The starting design is a 94-residue minibinder modelled against a transcriptional regulator DauR-like HTH domain-containing protein from Actinomycetota.

The target, possibly one domain of that protein: MRYCKNVTSYNHPLLKTLVPFAEAIGARLLLPNEVTETDFPLFWNDEIVGGLRRPDLNQALDHLLQTAEQEIGTSRENMSRLEKQRAVTLLNEWGAFTLRKSVEDVAEALSVSRFTIYNYLEHAEQN

The starting binder: SLELVLKFDSDASNDELKEALDEMLDFLDENDFKFVRFVIESGEPEYDDDEEIDFTGENYDKITNTFRKGDATVYIIVEKDEDGDVTITFRLEQ

The predicted pose of the binder on its target:
Amino acid sequence: MRYCKNVTSYNHPLLKTLVPFAEAIGARLLLPNEVTETDFPLFWNDEIVGGLRRPDLNQALDHLLQTAEQEIGTSRENMSRLEKQRAVTLLNEWGAFTLRKSVEDVAEALSVSRFTIYNYLEHAEQN
Amino acid sequence: SLELVLKFDSDASNDELKEALDEMLDFLDENDFKFVRFVIESGEPEYDDDEEIDFTGENYDKITNTFRKGDATVYIIVEKDEDGDVTITFRLEQ
């Protein structure tokens, strides 16, 4: 996707810094005229310079799960308990559990109860 | 404070215990409570064939799962007695 810097000379340092972050988490970086009430506005010196649009929750979580599978080297269906615990640690580091219903969705994806996910989250946060 | 206490005898399956816990978790999720802590007292839990916690196992005395929303705190407490009976307590404090 073309960065807004070529269209408006809004070559803002905040937007430049956030491009790789937005791409890594599946969020969409927005031009100032694209920002709506449900987006996270980005301000610099009291001026809107852009925004971040959260990806669809199912799509965002699935992307993070796929990334966890790649890092661990095991598909979600074949993960051992320790690998599932490792997956939850990675997902937690990447902010997956800030998403609504993420615990339920991860529990389903890893074929464990939500109580087991909370046990794994406690271990992840102690690190 | 409000408490709901469910008692399961030693013949209860892990699935029955998980179902009761899932209902409590559904309530918390629907009301936007956030996870705070998960503590297992006395040892490590046993795990079933699917690699998840077996609440019928022998390795724990008490599991507490804590959630918060504003000034409200919820504890879900799973306790196993010497006879193998399991008590699940949902405790809401404000």

The binder's first helix and sheet close around target Phe115 and Tyr118, which project from a helix. Binder Asp22 and Asp26 form salt bridges with target Arg114, while an acidic binder loop runs past target Arg81, Val112, Ser113 and Thr116. All structures and effects described here come from computation rather than experiment. Each trial mutates the best design so far, which we call the baseline.

## Trial 1: Phe35

We begin with alanine in place of Phe35, a second-strand residue resting on target Tyr118 and Leu121. This mutation is likely a setback. The variant has no reliable docked position, suggesting that a methyl group cannot replace the ring's hydrophobic surface. We keep Phe35.

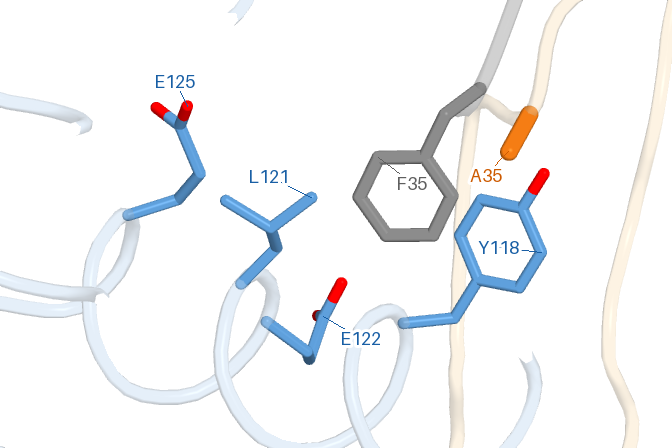
Alanine (orange) in place of Phe35 (gray), with target Tyr118, Leu121, Glu122 and Glu125 in blue. Here and below, any dashes link polar atoms that lie close in one sampled model; the text follows the consensus of the predictions, so the two can differ.

## Trial 2: Ile53

Leucine goes in place of Ile53, a loop residue that touches target Thr116 and Asn119 and hydrogen-bonds to Thr116 through its backbone. No effect on affinity is expected, and the baseline stands. Leucine keeps those contacts and also reaches target Phe115, so either branching pattern seems to fit.

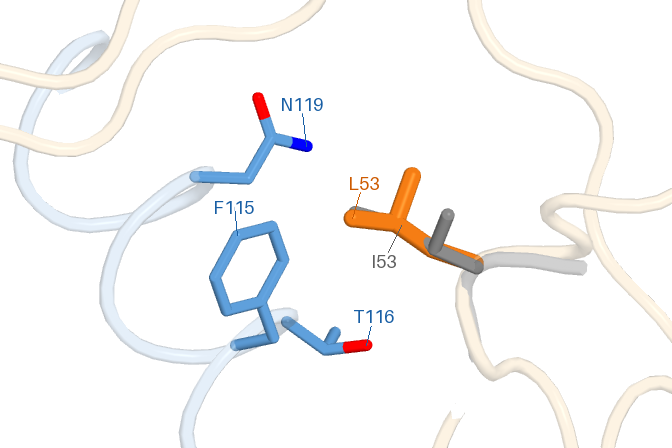
Leucine in place of Ile53, with target Phe115, Thr116 and Asn119.

## Trial 3: Phe67

On the binder's third strand, Phe67 leans against target Tyr118. If you put tyrosine in its place, predicted binding goes down, so phenylalanine stays. The complex is too uncertain to read contacts from, though the added hydroxyl may be costly to bury.

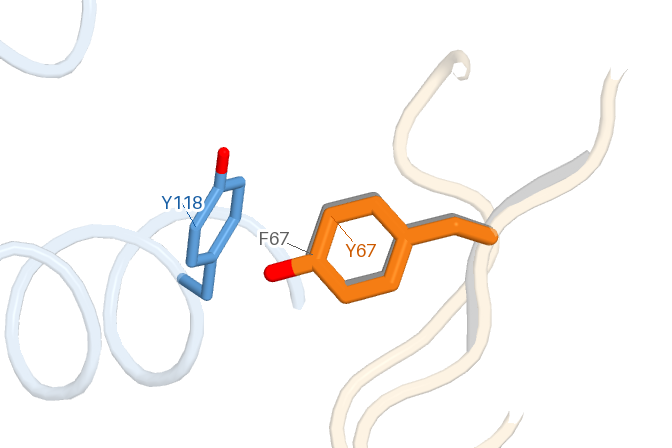
Tyrosine in place of Phe67, laid onto the earlier design's pose beside target Tyr118.

## Trial 4: Arg37

Glutamate in place of Arg37 reverses a second-strand charge that pairs with target Glu122. The variant looks neither better nor worse than the baseline in the prediction and is set aside. Two negative charges now sit close together, while binder Ile63 gains contact with target Phe115. The salt bridge probably contributes little.

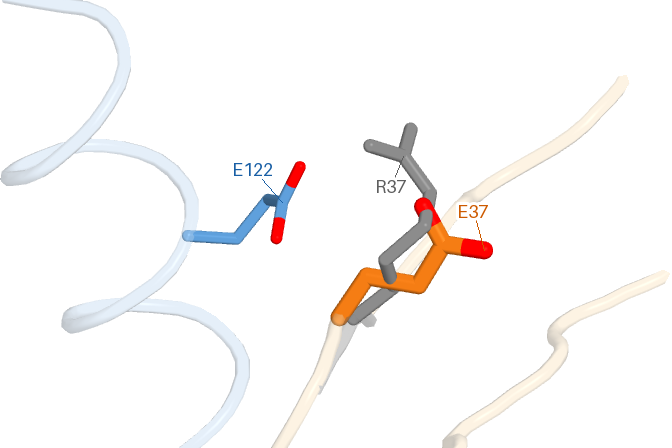
Glutamate in place of Arg37, with target Glu122.

## Trial 5: Arg37 again

Histidine in place of Arg37 changes the same partner of target Glu122. The computed result is no change in affinity, and arginine remains. Histidine only grazes Glu122, and binder Glu51 adds a hydrogen bond to the backbone of target Arg81. Again the salt bridge appears dispensable.

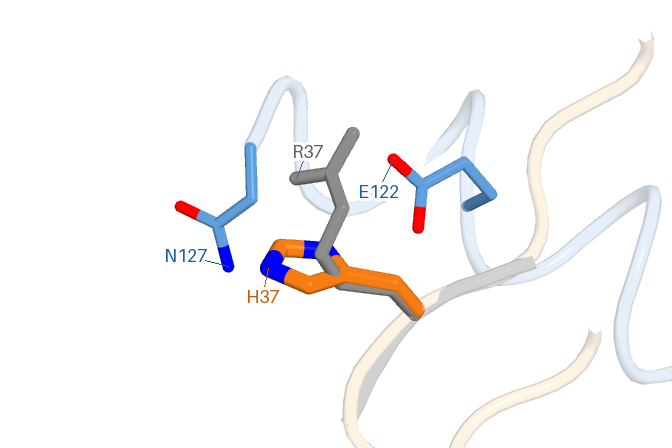
Histidine in place of Arg37, with target Glu122 and Asn127.

## Trial 6: Asp32

Glutamate in place of Asp32 lengthens a loop side chain that forms a salt bridge with target Arg100. As modelled, the binder is no more or less sticky, so the baseline holds. Glutamate hardly meets Arg100, which suggests that this pairing also matters little.

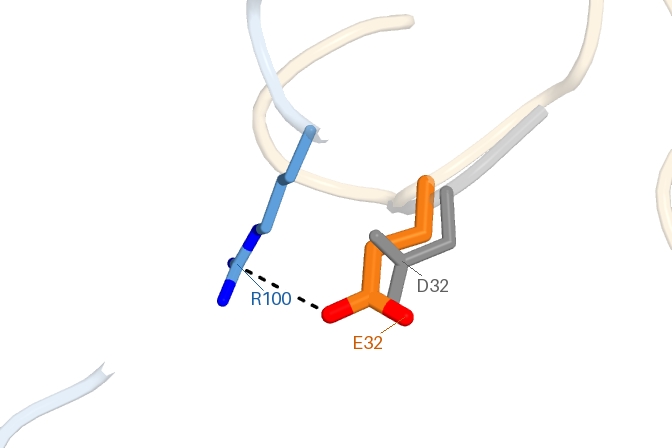
Glutamate in place of Asp32, with target Arg100.

## Trial 7: Ile40

Alanine in place of Ile40 trims a second-strand residue that just brushes target Asn119. This is likely a wash and is not carried forward. Alanine makes no lasting target contact, while binder Glu44 hydrogen-bonds to target His123 and binder Ile63 meets target Phe115. Position 40 seems peripheral.

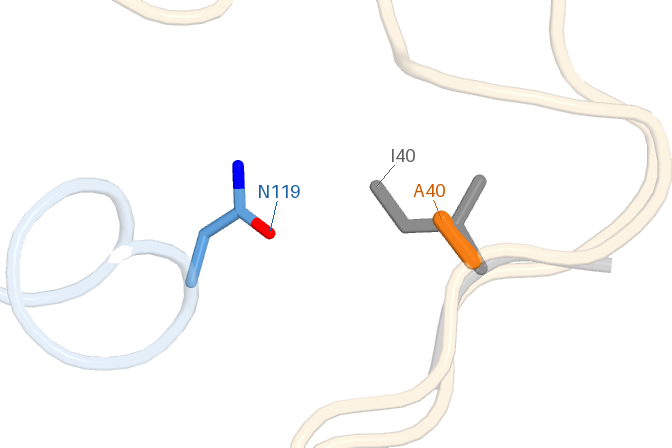
Alanine in place of Ile40, with target Asn119.

## Trial 8: Leu21

Tryptophan goes in place of Leu21, where the binder's first helix meets target Phe115. The predicted effect on affinity is detrimental, so leucine stays. No dependable arrangement of the complex emerges. The indole may be too bulky for a pocket already lined by several binder side chains.

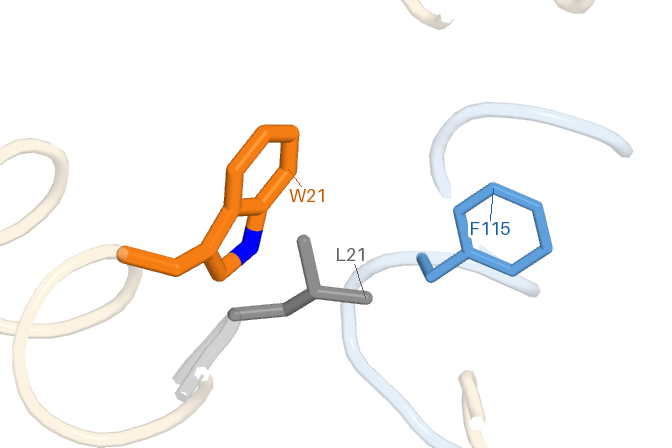
Tryptophan in place of Leu21, with target Phe115.

## Trial 9: Glu51

In the binder's acidic loop, Glu51 lies against target Arg81. If you put glycine in its place, predicted binding goes up sharply, and this becomes the baseline.

The backbone of Gly51 hydrogen-bonds to target Tyr120, that of binder Asp50 bonds to target Lys84, and binder Ile63 settles against target Phe115. Glycine allows backbone angles that other residues disfavor, which plausibly lets the loop bring its main chain closer to the target.

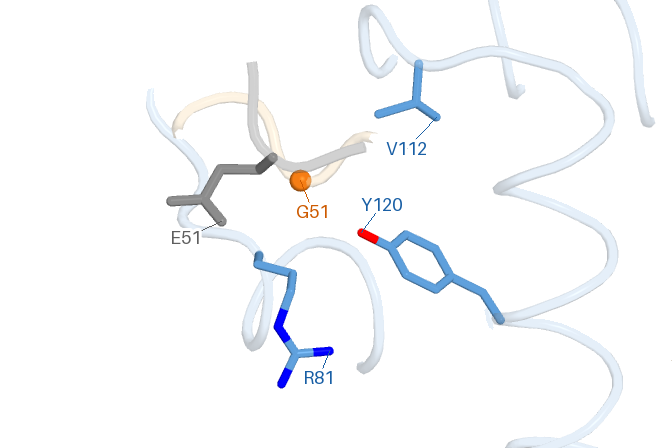
Glycine in place of Glu51, with target Arg81, Val112 and Tyr120.

## Trial 10: Leu25

Tyrosine goes in place of Leu25, a first-helix residue touching target Arg114, Phe115 and Tyr118. The variant is predicted to be a better binder than the baseline and replaces it.

Tyrosine keeps the same partners, and its broad ring may cover the aromatics and arginine more fully. Elsewhere, binder Lys18 reaches target Ser113, and target Phe115 gains binder Ile53 but loses binder Asn65. Binder Asp26 also comes near the similarly charged target Glu104, apparently at a tolerable cost.

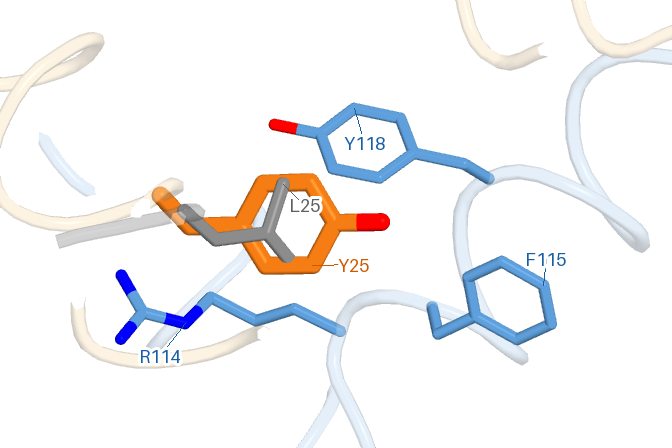
Tyrosine in place of Leu25, with target Arg114, Phe115 and Tyr118.

## Trial 11: Phe38, Ile40 and Ile63

Here the sheet takes glutamate in place of Phe38, leucine in place of Ile40 and tryptophan in place of Ile63. Phe38 lies against target Phe115, Tyr118, Asn119 and Glu122, while Ile40 skims Asn119 and Ile63 touches Phe115. The computed result is a loss in affinity, and none of the mutations is kept.

Glu38 retains a backbone hydrogen bond to target Glu122 and bonds to Asn119, but leaves both aromatics. Leu40 has no persistent contact, and Trp63 touches target Phe115 and Asn119. Binder Phe35, Asn65 and Val78 lose target Leu121, Tyr118 and Phe115 respectively, although binder Asp32 regains its salt bridge. Disturbed hydrophobic packing is a reasonable explanation, but we cannot blame any one mutation.

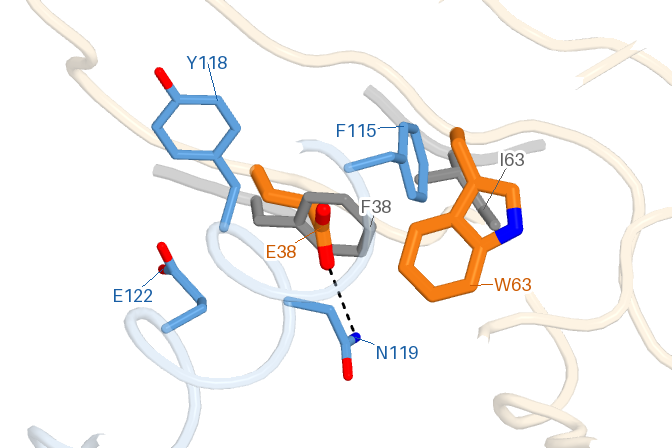
Glutamate in place of Phe38 and tryptophan in place of Ile63, with target Phe115, Tyr118, Asn119 and Glu122.

## Trial 12: Asp50, Glu52 and Phe55

The loop takes asparagine in place of Asp50, aspartate in place of Glu52 and leucine in place of Phe55. Asp50 bonds through its backbone to target Lys84, Glu52 lies along target Val112 and Ser113 with hydrogen bonds to Ser113 and Thr116, and Phe55 touches target Phe115. Together the mutations render the modelled binder stickier, and all three enter the baseline.

Each new residue keeps its predecessor's contacts. Elsewhere, binder Asp22 adds packing against target Arg114, and binder Asp32 pairs again with target Arg100. The shorter side chains at 52 and 55 may seat the loop better, but the local contacts do not explain the gain, and the credit belongs to the set.

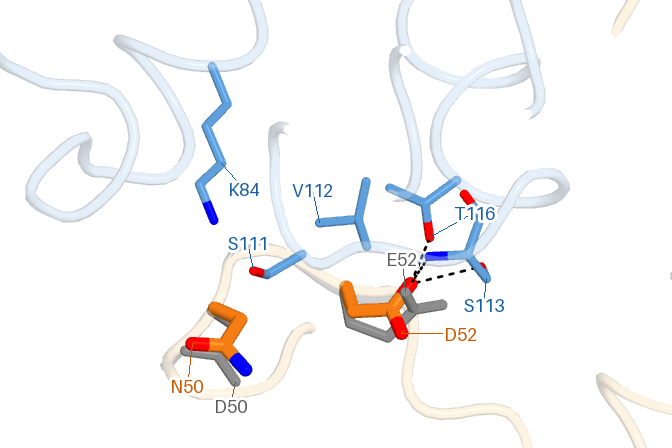
Aspartate in place of Glu52 and asparagine in place of Asp50, with target Lys84, Val112, Ser113 and Thr116.

## Trial 13: Lys18

Arginine goes in place of Lys18, which reaches from the first helix to target Ser113. It likely makes no difference, and lysine stays. Arginine makes the same contact, so one long, positive side chain appears to serve as well as the other.

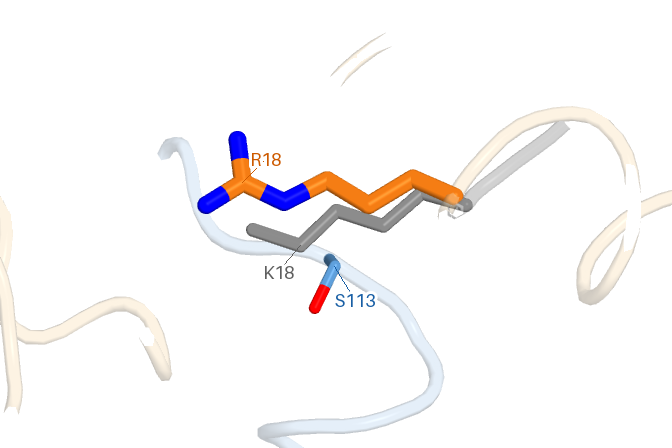
Arginine in place of Lys18, with target Ser113.

## Trial 14: Asp52

Glutamine goes in place of Asp52, which touches target Val112 and hydrogen-bonds to Ser113 and Thr116. No effect on affinity is expected, and aspartate remains. Glutamine preserves the packing and the bond to the Ser113 backbone but loses those to the Ser113 and Thr116 side chains. Neither those bonds nor the negative charge seems essential.

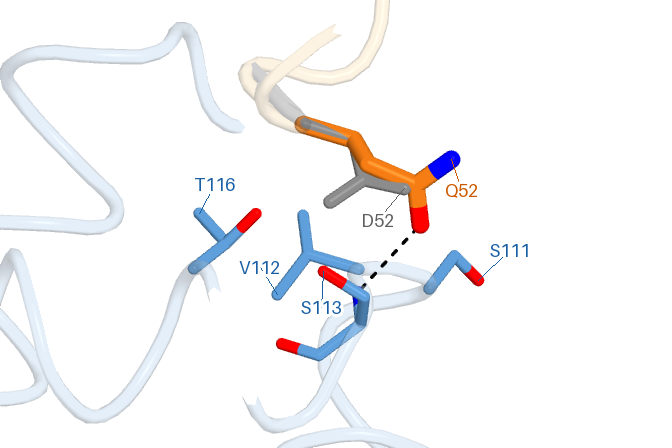
Glutamine in place of Asp52, with target Ser111, Val112, Ser113 and Thr116.

## Trial 15: Asp71

Binder Asp71 sits in a loop with no consistent target contact. If you put serine in its place, predicted binding stays put, as does the baseline. Serine does not engage the target either, which probably explains the indifference.

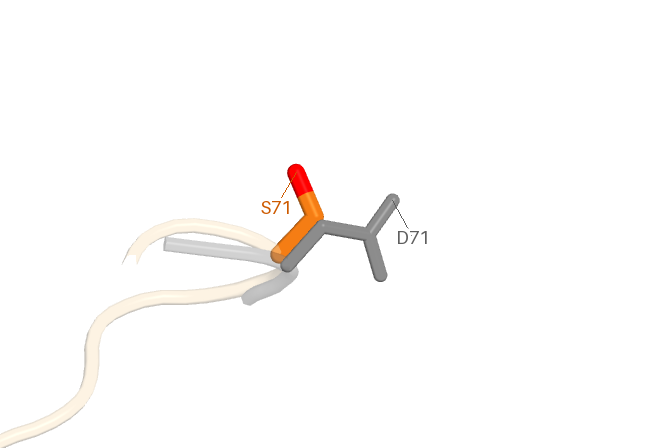
Serine in place of Asp71, with no target residue near enough to draw.

## Trial 16: Ile53 again

Phenylalanine goes in place of Ile53, which now touches target Phe115, Thr116 and Asn119. The modelled variant looks neither better nor worse than the baseline, so isoleucine stays. Phe53 keeps the backbone bond to Thr116, but its ring rests only on Phe115 and Asn119. Binder Tyr47 gains target Tyr120, and binder Asn50 adds hydrogen bonds to target Lys84 and the Ser111 backbone. As with leucine, the loop seems to accommodate another hydrophobic shape.

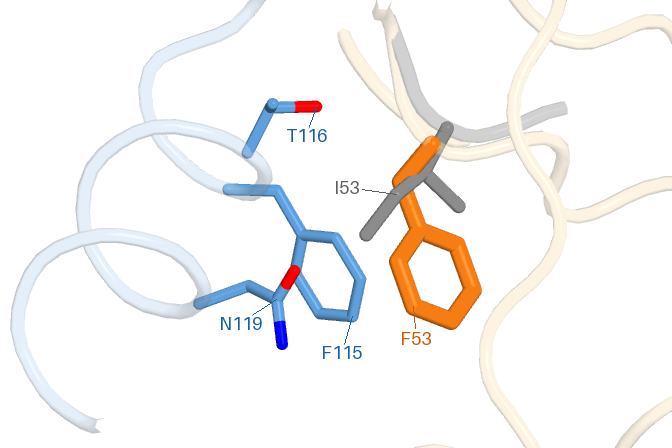
Phenylalanine in place of Ile53, with target Phe115, Thr116 and Asn119.

## Trial 17: Asp22, Phe38 and Leu55

This trial puts glutamine in place of Asp22, valine in place of Phe38 and serine in place of Leu55. Asp22 pairs with target Arg114, Phe38 spans the target helix from Phe115 to Glu122, and Leu55 touches Phe115. The computed result is a large loss in affinity, and the baseline stands.

The binder cannot be placed with confidence, so its new contacts are unknown. Removing a charge partner for Arg114 while thinning the hydrophobic cover on Phe115 could account for the loss, but the individual effects cannot be separated.

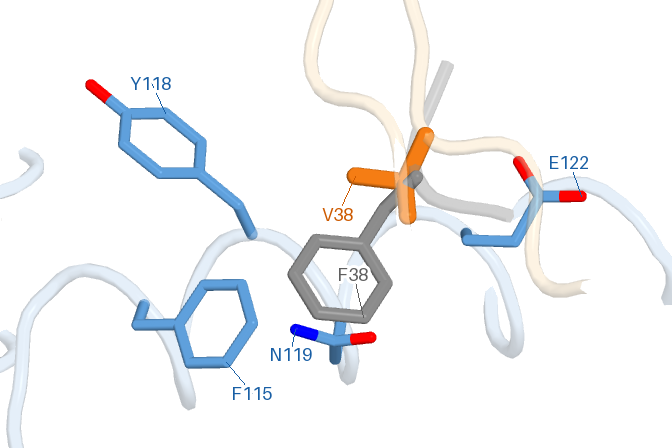
Valine in place of Phe38, with target Phe115, Tyr118, Asn119 and Glu122.

## The best design

The best design comes from trial 12 and is predicted to bind far better than the start, with a confidently modelled interface. It carries Tyr25, Asn50, Gly51, Asp52 and Leu55.

Its sequence: SLELVLKFDSDASNDELKEALDEMYDFLDENDFKFVRFVIESGEPEYDDNGDIDLTGENYDKITNTFRKGDATVYIIVEKDEDGDVTITFRLEQ

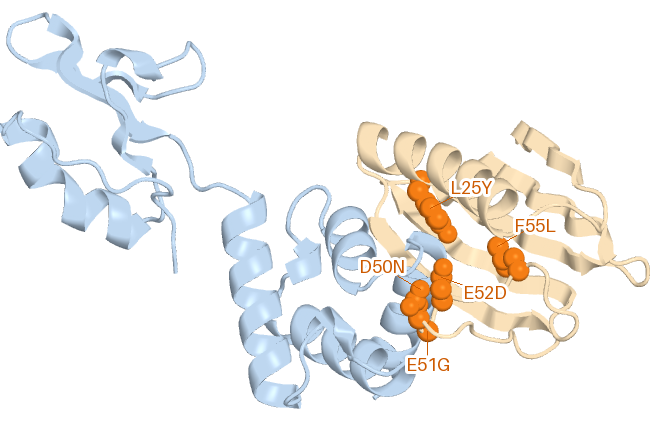
The final complex, with the target pale blue, the binder pale orange and side chains that differ from the start as orange spheres.

## What this target wants

The predictions favor a fitted hydrophobic surface around target Phe115 and Tyr118. On the binder, they prefer leucine to tryptophan at 21, tyrosine to leucine at 25, phenylalanine to alanine at 35, and phenylalanine to tyrosine at 67. Binder Phe38, Leu55 and Ile63 extend that surface, and Asp22 pairs with target Arg114, though these four are tested only in combinations.

They also favor a loop that hydrogen-bonds through its backbone to target Lys84, Thr116 and Tyr120, with glycine at binder position 51 giving the largest predicted gain. Position 52 accepts aspartate or glutamine, and 53 accepts several hydrophobic shapes, while the salt bridges from binder 32 and 37 appear optional. The changes to avoid are those likely to crowd, hollow out or add buried polarity to the surface around the target's Phe115 and Tyr118.